The target was a bacterial carrier domain-containing protein.

Target sequence: MDKGEIAAVVRRELQRIAPEADIEALDPDGDVREELDIDSMDLLRFVTALDAELGVSVPESDYRRIATVRGCTDYLAEKLAQRAAQRAAQGRR

Starting nanobody, numbered sequentially along the chain: QLQLVESGGGLVQAGGSMRLSCAASRNISNFIMGWHRQAPGKQRELVAKILRTEPDYADSVKGRFTISRDNTKNTVYLQMNSLKVEDTAVYYCAATGIRKKETYWGQGTQVTVSS

This is the structural model for those sequences.
């Protein structure tokens, strides 16, 4: 899954959390909570949706890393790459 | 935190025009932006609001006032034409979040219309 595909997932799930928002107007480096006017329950719903879609669990200690679309995309790409490397290593054993 | 700073107010003769500006401290694309006014001894009233590109106006200003926004500059404008003495008030910029519905206010700018 490339970063473009991951960013599309991130934007789609943000649109589901905030259906009234213009996701196209988001600054990729802007804080999504501030730009979309979302609260902590909305953020939890978003994190839950990412886990359901991509199988990546984001702990609260990592929430600062997913504060922007770009940051969230990079975080998910890193976690997916780590999972792929672990599965490849287990397959060679 | 969203900060709003109004400018452009002053003294103008009846029948004249004036443009107010409201500079926001960050991206306002997903806020309902608006202008309110408060004349001496009266309650603050909505003048105009805009979500994205859809404006809405109080009946007393329809056809005379135009709200617009430039999201690339994080700025909202109120173009006021055919001004009347009854338009004299302090004009406040407001931003309302689309989910939490909390409203942020500027400090206001005085508009005085003389006959």
């Amino acid at each position: 899954m490339d970063k473009g595909e991951i960013a599309a997932v991130v934007r789609r799930e943000l649109q589901r959390i905030a259906p009234e928002a213009d996701i196209e107007a988001l600054d990729p480096d802007g804080d999504v909570r501030e730009e979309l006017d979302i609260d902590s329950m909305d953020l939890l719903r978003f994190v839950t949706a990412l886990d359901a879609e991509l199988g990546v669990s984001v702990p609260e200690s990592d929430y600062r890393r997913i504060a922007t679309v770009r940051g969230c995309t990079d975080y998910l790409a890193e976690k997916l790459a780590q999972r792929a490397a672990q599965r490849a290593a287990q397959g060679r054993r | 935190q969203l900060q709003l700073v109004e400018s452009g107010g002053g003294l103008v003769q009846a029948g004249g025009s004036m443009r107010l500006s409201c500079a926001a401290s960050r991206n306002i694309s997903n806020f309902i932006m608006g202008w309110h006014r408060q004349a001496p001894g009266k309650q603050r009233e909505l003048v105009a609001k805009i979500l994205r590109t859809e404006p809405d106006y109080a009946d007393s200003v329809k056809g005379r006032f135009t709200i617009s926004r430039d999201n690339t500059k994080n700025t909202v404008y109120l173009q006021m034409n055919s001004l009347k003495v009854e338009d004299t008030a302090v004009y406040y910029c407001a931003a309302t979040g689309i989910r939490k519905k909390e409203t942020y206010w500027g400090q206001g700018t005085q508009v005085t219309v003389s006959s």

None of these binders was made or assayed, so every structure and binding effect described here is a prediction.

The first round, G97A, was predicted to destabilize the complex severely. Gly97 sat in the nanobody's third binding loop, CDR3, and only grazed the target's Asp37, yet with alanine there the binder could not be placed on the target with confidence. Glycine fits tight spaces and allows backbone angles that other residues resist, so even a methyl group may have crowded or bent the loop. The starting design remained the baseline, the best design so far against which each new mutation was judged.

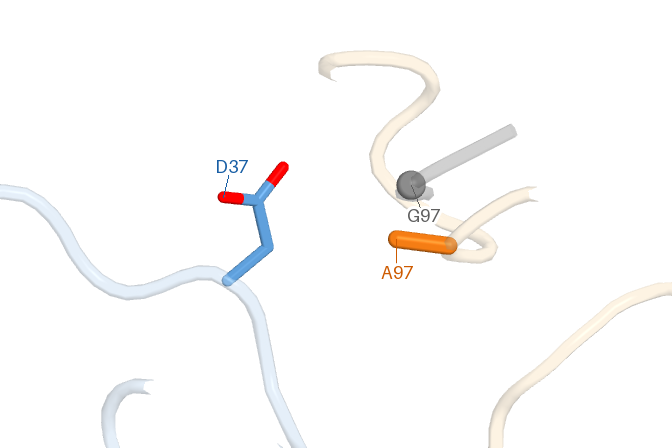
G97A beside the target's Asp37, with the old side chain in gray, the new one in orange and target residues in blue. Only one of the repeated predictions is pictured each time, with dashes for its possible hydrogen bonds; only those that persist from model to model count as bonds in the text.

Round two, K100S in CDR3, was expected to hurt. The binder's Lys100 had hydrogen-bonded to the target's Asp37 through its backbone, rested against that residue and formed a salt bridge with it, a close pairing of opposite charges. The serine variant had no reliable binding mode and was dropped. Serine has the same backbone groups, which suggested that lysine's length or charge helped hold them in place.

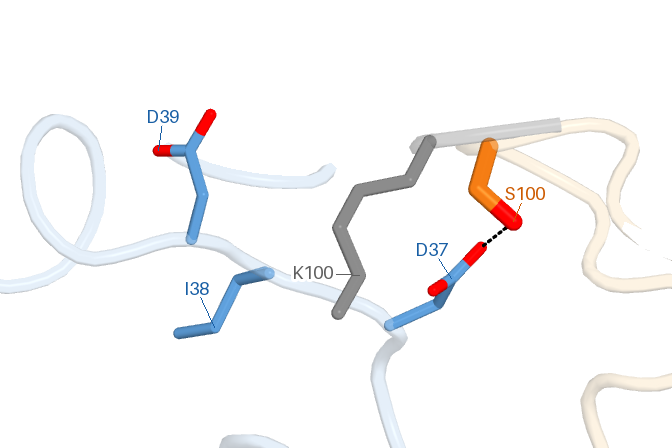
K100S with the target's Asp37, Ile38 and Asp39.

In round three, T96I was predicted to stabilize the complex greatly. Neither threonine nor isoleucine at this CDR3 position made lasting contact with the target, so direct contacts did not explain the result. Further along the loop, Lys100 began to pack against the target's Asp39, and Lys101 gained a backbone hydrogen bond to target Asp37, while Arg52 in the binder's CDR2 stopped packing against target Asp22. The more hydrophobic isoleucine may have settled the loop into a better shape. T96I entered the baseline.

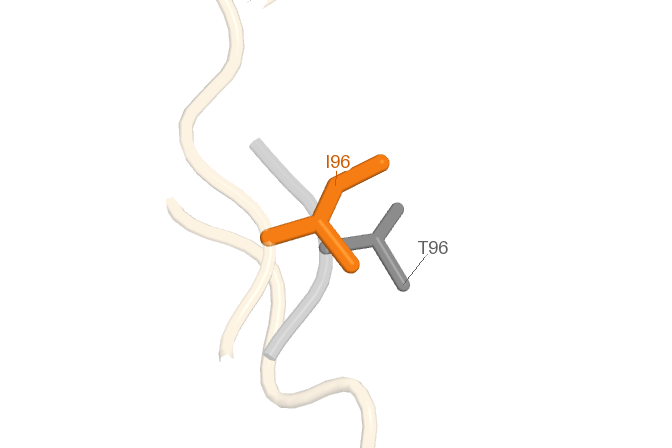
T96I, with no target residue near enough to be drawn.

Round four tried K100S on this new baseline, where it was expected to hurt badly. The binder's Lys100 now lay against the target's Asp37, Ile38 and Asp39, still with its salt bridge and backbone hydrogen bond to Asp37. Serine again left the binder's placement uncertain. Whatever Ile96 contributed, it evidently could not make up for the lysine, which was kept.

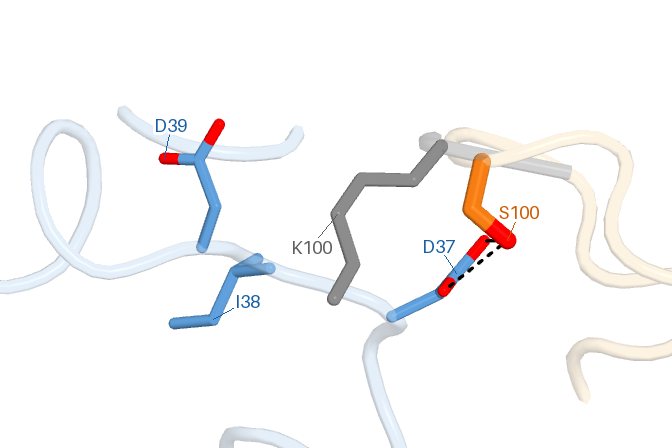
K100S near target residues Asp37, Ile38 and Asp39.

R99M, in round five, was predicted to be strongly destabilizing. Arg99 in CDR3 had formed salt bridges with the target's Glu20 and Asp42, a hydrogen bond to the backbone of target Ile17, and another from its own backbone to target Asp37. Methionine preserved the packing against the target's Ala18, Asp37 and Ile38 but none of those polar links, and the binder's Lys101 also lost its backbone bond. Filling the space was apparently not enough, even though a neutral side chain avoided the like charge of the target's nearby Arg45. Arginine stayed.

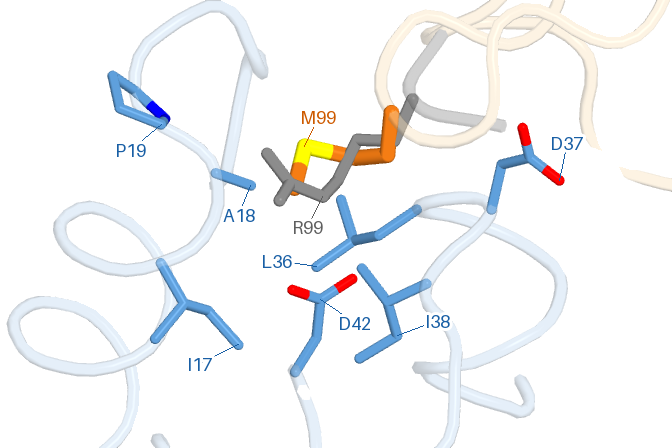
R99M among target residues including Ile17, Ala18, Asp37, Ile38 and Asp42.

Round six introduced K101G, which was expected to help. The binder's Lys101 had engaged the target's Asp37 only through a backbone hydrogen bond, and glycine kept that bond. Its CDR3 neighbor Glu102 then gained a backbone hydrogen bond to the same aspartate. Backbone NH groups are good partners for a carboxylate, and glycine's flexibility plausibly let the loop curl more closely around this one. K101G was carried forward alongside T96I.

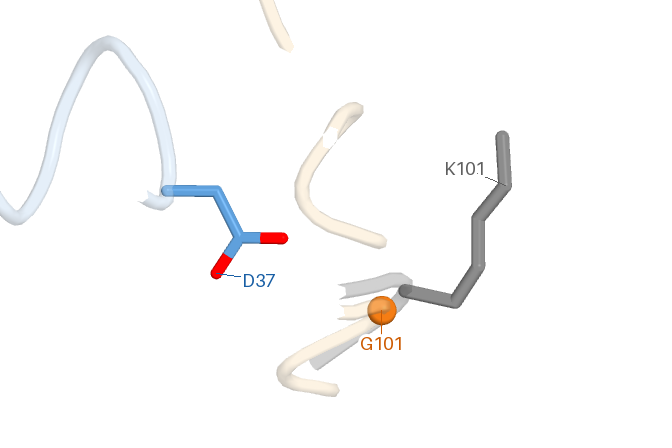
K101G next to the target's Asp37.

In round seven, I98N was predicted to destabilize the complex. Ile98 in CDR3 had packed against the target's Glu20 and Ala21 while its backbone hydrogen-bonded to target Asp37. Asparagine merely brushed Glu20 and Asp37, and the binder's Arg99 shifted some of its packing from target Ala18 to Asp42. A small polar side chain was probably a poor match for the alanine methyl and the hydrocarbon stem of the glutamate. The baseline was unchanged.

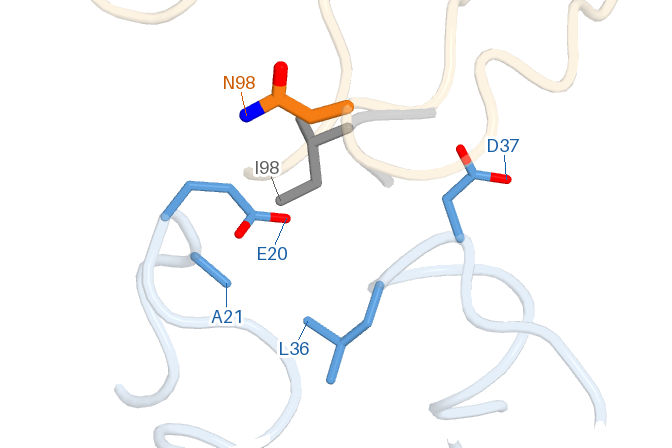
I98N with the target's Glu20, Ala21, Leu36 and Asp37.

Round eight tested I98Y at the same position, and it was expected to hurt considerably. Tyrosine still lay against the target's Glu20 but gave up isoleucine's contact with Ala21 and its backbone bond to Asp37. The binder's Leu2 and Phe31 also lost their hold on target Glu34, and its Arg99 left target Ala18. Binder Lys100 regained a salt bridge to Asp37 and packing against Ile38 on the target, without rescuing the design. Such scattered changes suggested that the ring was too bulky to fit without shifting the binder, and the mutation was discarded.

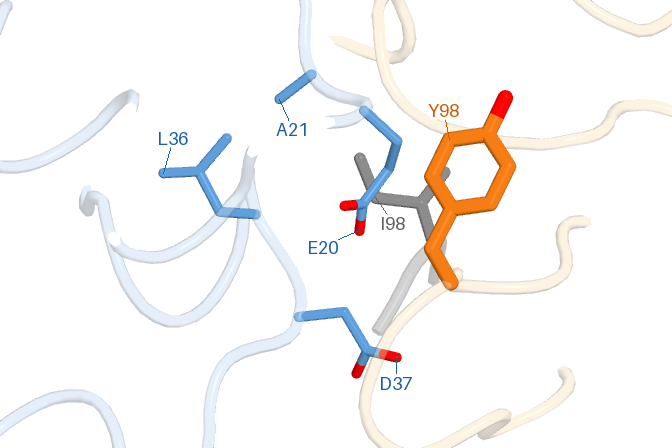
I98Y alongside target residues Glu20, Ala21, Leu36 and Asp37.

Round nine moved to CDR1 with F31Y, a mutation predicted to be destabilizing. The binder's Phe31 had rested on the target's Glu34 and Glu35. Tyrosine kept the Glu35 contact but traded packing on Glu34 for a hydrogen bond to its backbone. Although binder Arg26 now leaned on that glutamate, the backbone bonds from binder Leu2 to target Glu34 and from binder Glu102 to target Asp37 disappeared. Accommodating the hydroxyl seemed to cost more than its hydrogen bond returned, and phenylalanine remained.

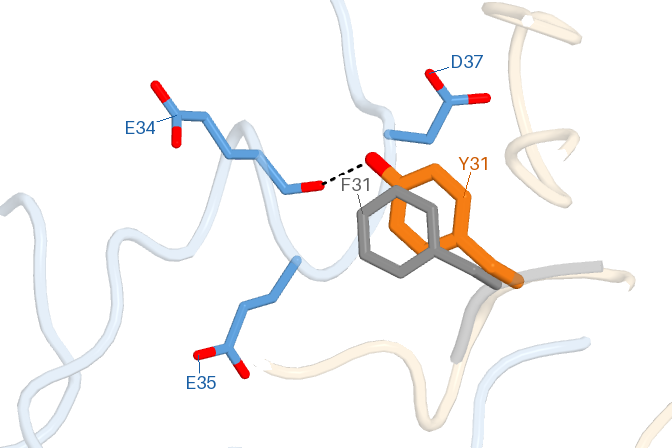
F31Y beside the target's Glu34, Glu35 and Asp37.

N30L, in round ten, was expected to hurt severely. Asn30 in CDR1 had nestled against the target's Ala21 and Asp22 and hydrogen-bonded to the backbone of the latter. With leucine, no convincing bound arrangement emerged. Leucine is not much larger than asparagine, but its side chain cannot hydrogen-bond, so it may have covered a target backbone group while leaving it without a partner. The baseline kept its asparagine.

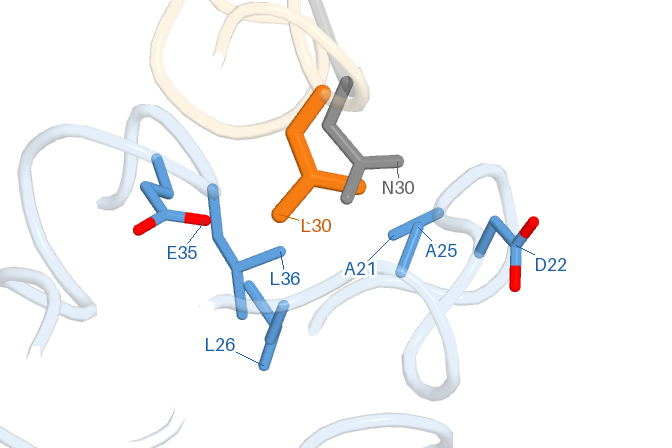
N30L laid onto the earlier design's pose, with target residues including Ala21, Asp22 and Ala25.

In round eleven, K100Y was predicted to destabilize the complex sharply. In this baseline, the binder's Lys100 packed against the target's Asp37 and hydrogen-bonded to it through the backbone, including a link between the two main chains. The tyrosine variant could not be positioned reliably and was set aside. Because the lysine no longer showed a salt bridge, the loss of that bridge could not be the explanation. Its slender shape, or its general attraction to an acidic surface, may have mattered instead.

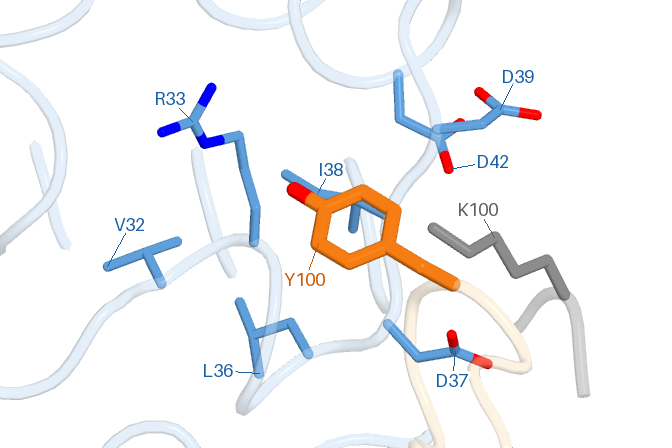
K100Y overlaid on the earlier design's pose, near target residues including Asp37, Ile38 and Asp39.

Round twelve brought G97N, which was expected to hurt a great deal. The binder's Gly97 still made only glancing contact with the target's Asp37, and asparagine left the complex without a well-defined arrangement. An amide could in principle hydrogen-bond to an aspartate, but it failed here as alanine had. That pointed toward space or backbone geometry as the constraint, and glycine was retained.

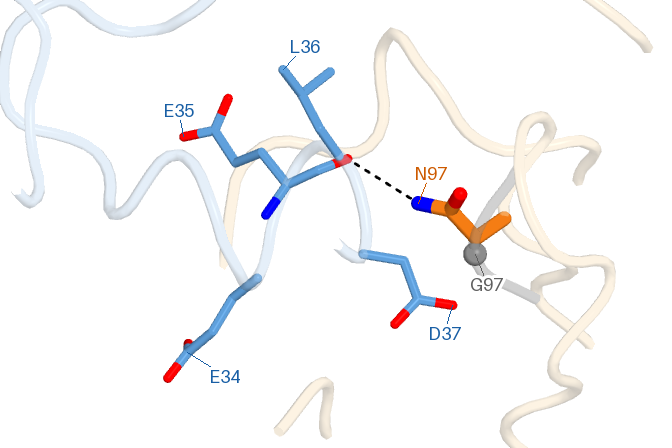
G97N with the target's Glu34, Glu35, Leu36 and Asp37.

I98L, in round thirteen, was predicted to stabilize the complex. Leucine kept isoleucine's packing against the target's Glu20 and its backbone hydrogen bond to target Asp37. It lost the contact with target Ala21, while the binder's Arg99 gained packing against Glu20, already its salt-bridge partner. Leucine has the size and hydrophobicity of isoleucine but branches farther from the backbone, which may have let the neighboring arginine settle better. Unlike asparagine and tyrosine, it also preserved the bond to Asp37, which probably mattered more than touching Ala21. I98L joined the baseline.

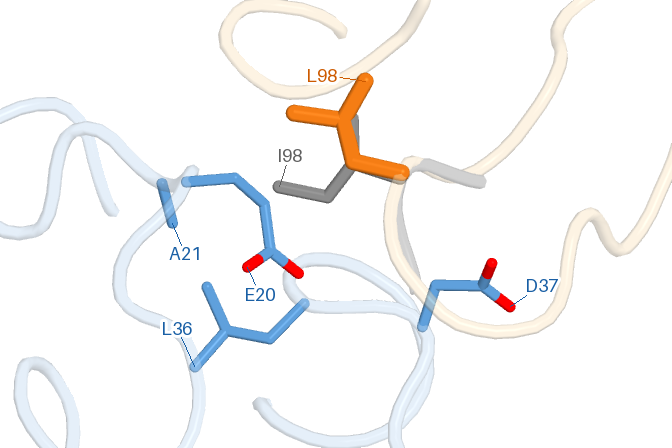
I98L near the target's Glu20, Ala21, Leu36 and Asp37.

Round fourteen, R99K, was expected to hurt badly. The binder's Arg99 had bridged the target's Glu20 and Asp42, packed against both as well as Asp37 and Ile38, and maintained its hydrogen bonds to target Ile17 and Asp37. Lysine kept the positive charge, yet gave no dependable binding mode and was rejected. Together with the methionine result, this suggested that the site called for arginine's long reach and flat guanidinium group, which can address several partners at once.

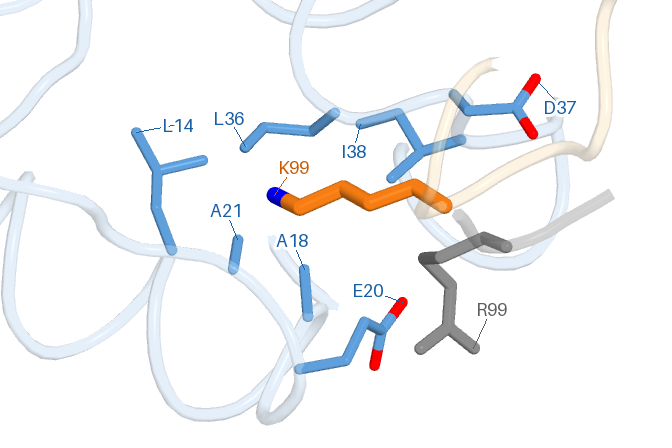
R99K laid onto the earlier design's pose, among target residues including Ala18, Glu20, Asp37 and Ile38.

In round fifteen, G97L was predicted to be highly destabilizing. Where the binder's glycine had just skimmed the target's Asp37, leucine left no trustworthy placement, so the baseline stood. Small, polar and large hydrophobic replacements had now all fared poorly. The simplest reading was that this part of the loop tolerated no side chain, however unimportant its contacts made it look.

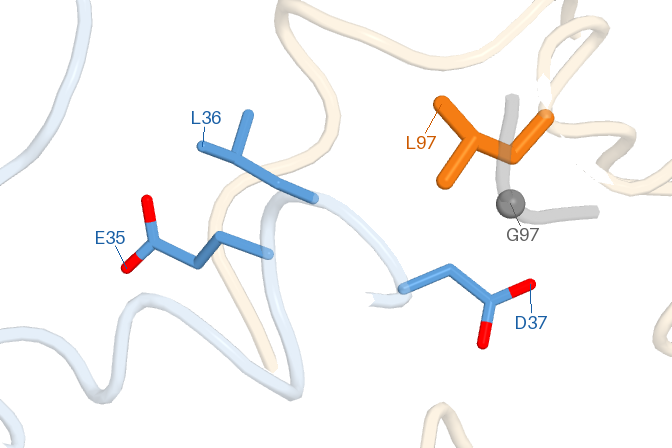
G97L beside target residues Glu35, Leu36 and Asp37.

N27R, in round sixteen, was predicted to leave stability essentially unchanged. Asn27 in CDR1 had hydrogen-bonded to the target's Glu35 and the backbone of its Ala25, and packed against target Asp27 and Glu35. Arginine kept the Ala25 and Asp27 contacts but exchanged Glu35 for target Leu26, lying against it and bonding to its backbone. The binder's Phe31 meanwhile lost its packing on target Glu34. Gains and losses appeared to cancel, and the mutation was not adopted.

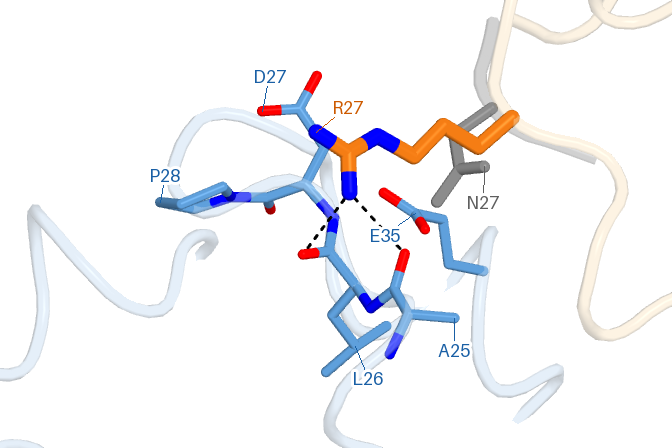
N27R with the target's Ala25, Leu26, Asp27, Pro28 and Glu35.

Round seventeen returned to K100S, and it was expected to hurt greatly. The binder's Lys100 had still been packed against the target's Asp37 and hydrogen-bonded to it through the backbone, whereas the serine variant again lacked a credible bound position. Serine had now failed in three backgrounds and tyrosine in one, suggesting that the lysine side chain supported the loop even when its hydrogen bonds came from the main chain. Lysine stayed.

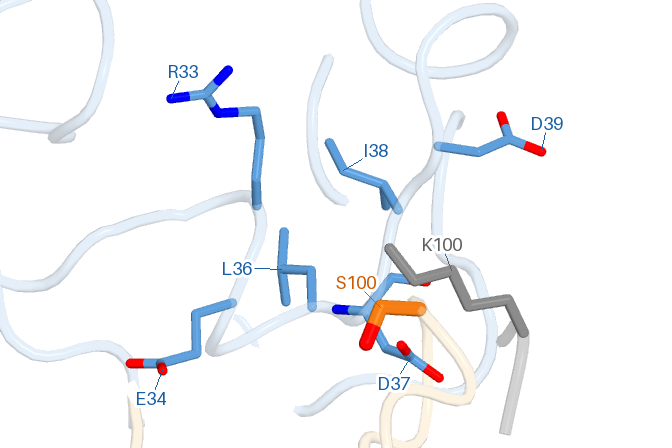
K100S overlaid on the earlier design's pose, with target residues including Asp37, Ile38 and Asp39.

The best design overall carried T96I, I98L and K101G, all in CDR3. It was predicted to form a much more stable complex than the starting nanobody, and its interface was modelled with confidence.

Final sequence: QLQLVESGGGLVQAGGSMRLSCAASRNISNFIMGWHRQAPGKQRELVAKILRTEPDYADSVKGRFTISRDNTKNTVYLQMNSLKVEDTAVYYCAAIGLRKGETYWGQGTQVTVSS

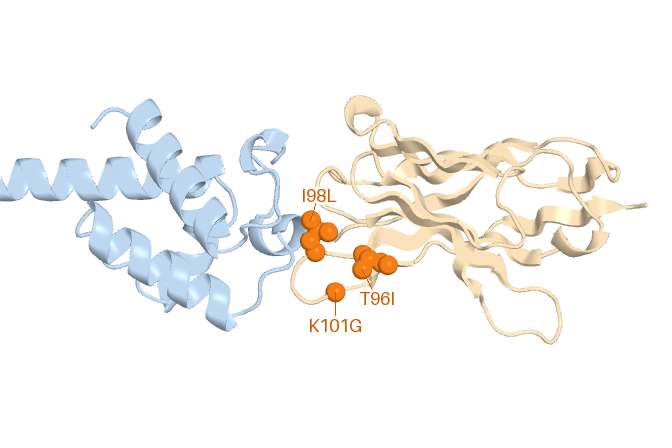
The whole final complex, with the target in pale blue, the binder in pale orange and the side chains that differ from the start as orange spheres.

Against this acidic site, the predictions favored a CDR3 whose backbone, from position 98 through 102, hydrogen-bonded to the target's Asp37. Within that loop they favored arginine at 99 to span the target's Glu20 and Asp42, lysine at 100, and a medium-sized aliphatic residue at 98, with leucine ahead of isoleucine. They also preferred isoleucine at 96 and glycine at 97 and 101, probably for the shape these gave the loop. In CDR1, they favored asparagine at 30 to bond with the backbone of target Asp22 and phenylalanine at 31 to lie on target Glu34 and Glu35, while binder position 27 accepted asparagine or arginine.

The changes to avoid in the binder, according to the same predictions, were adding a side chain at 97, placing a small polar or bulky aromatic residue at 98 or 100, making 30 hydrophobic, adding a hydroxyl at 31, and replacing Arg99, even with lysine. Positive charge alone was a poor guide despite the target's many carboxylates: removing it at 101 was expected to help, and adding it at 27 made no appreciable predicted difference.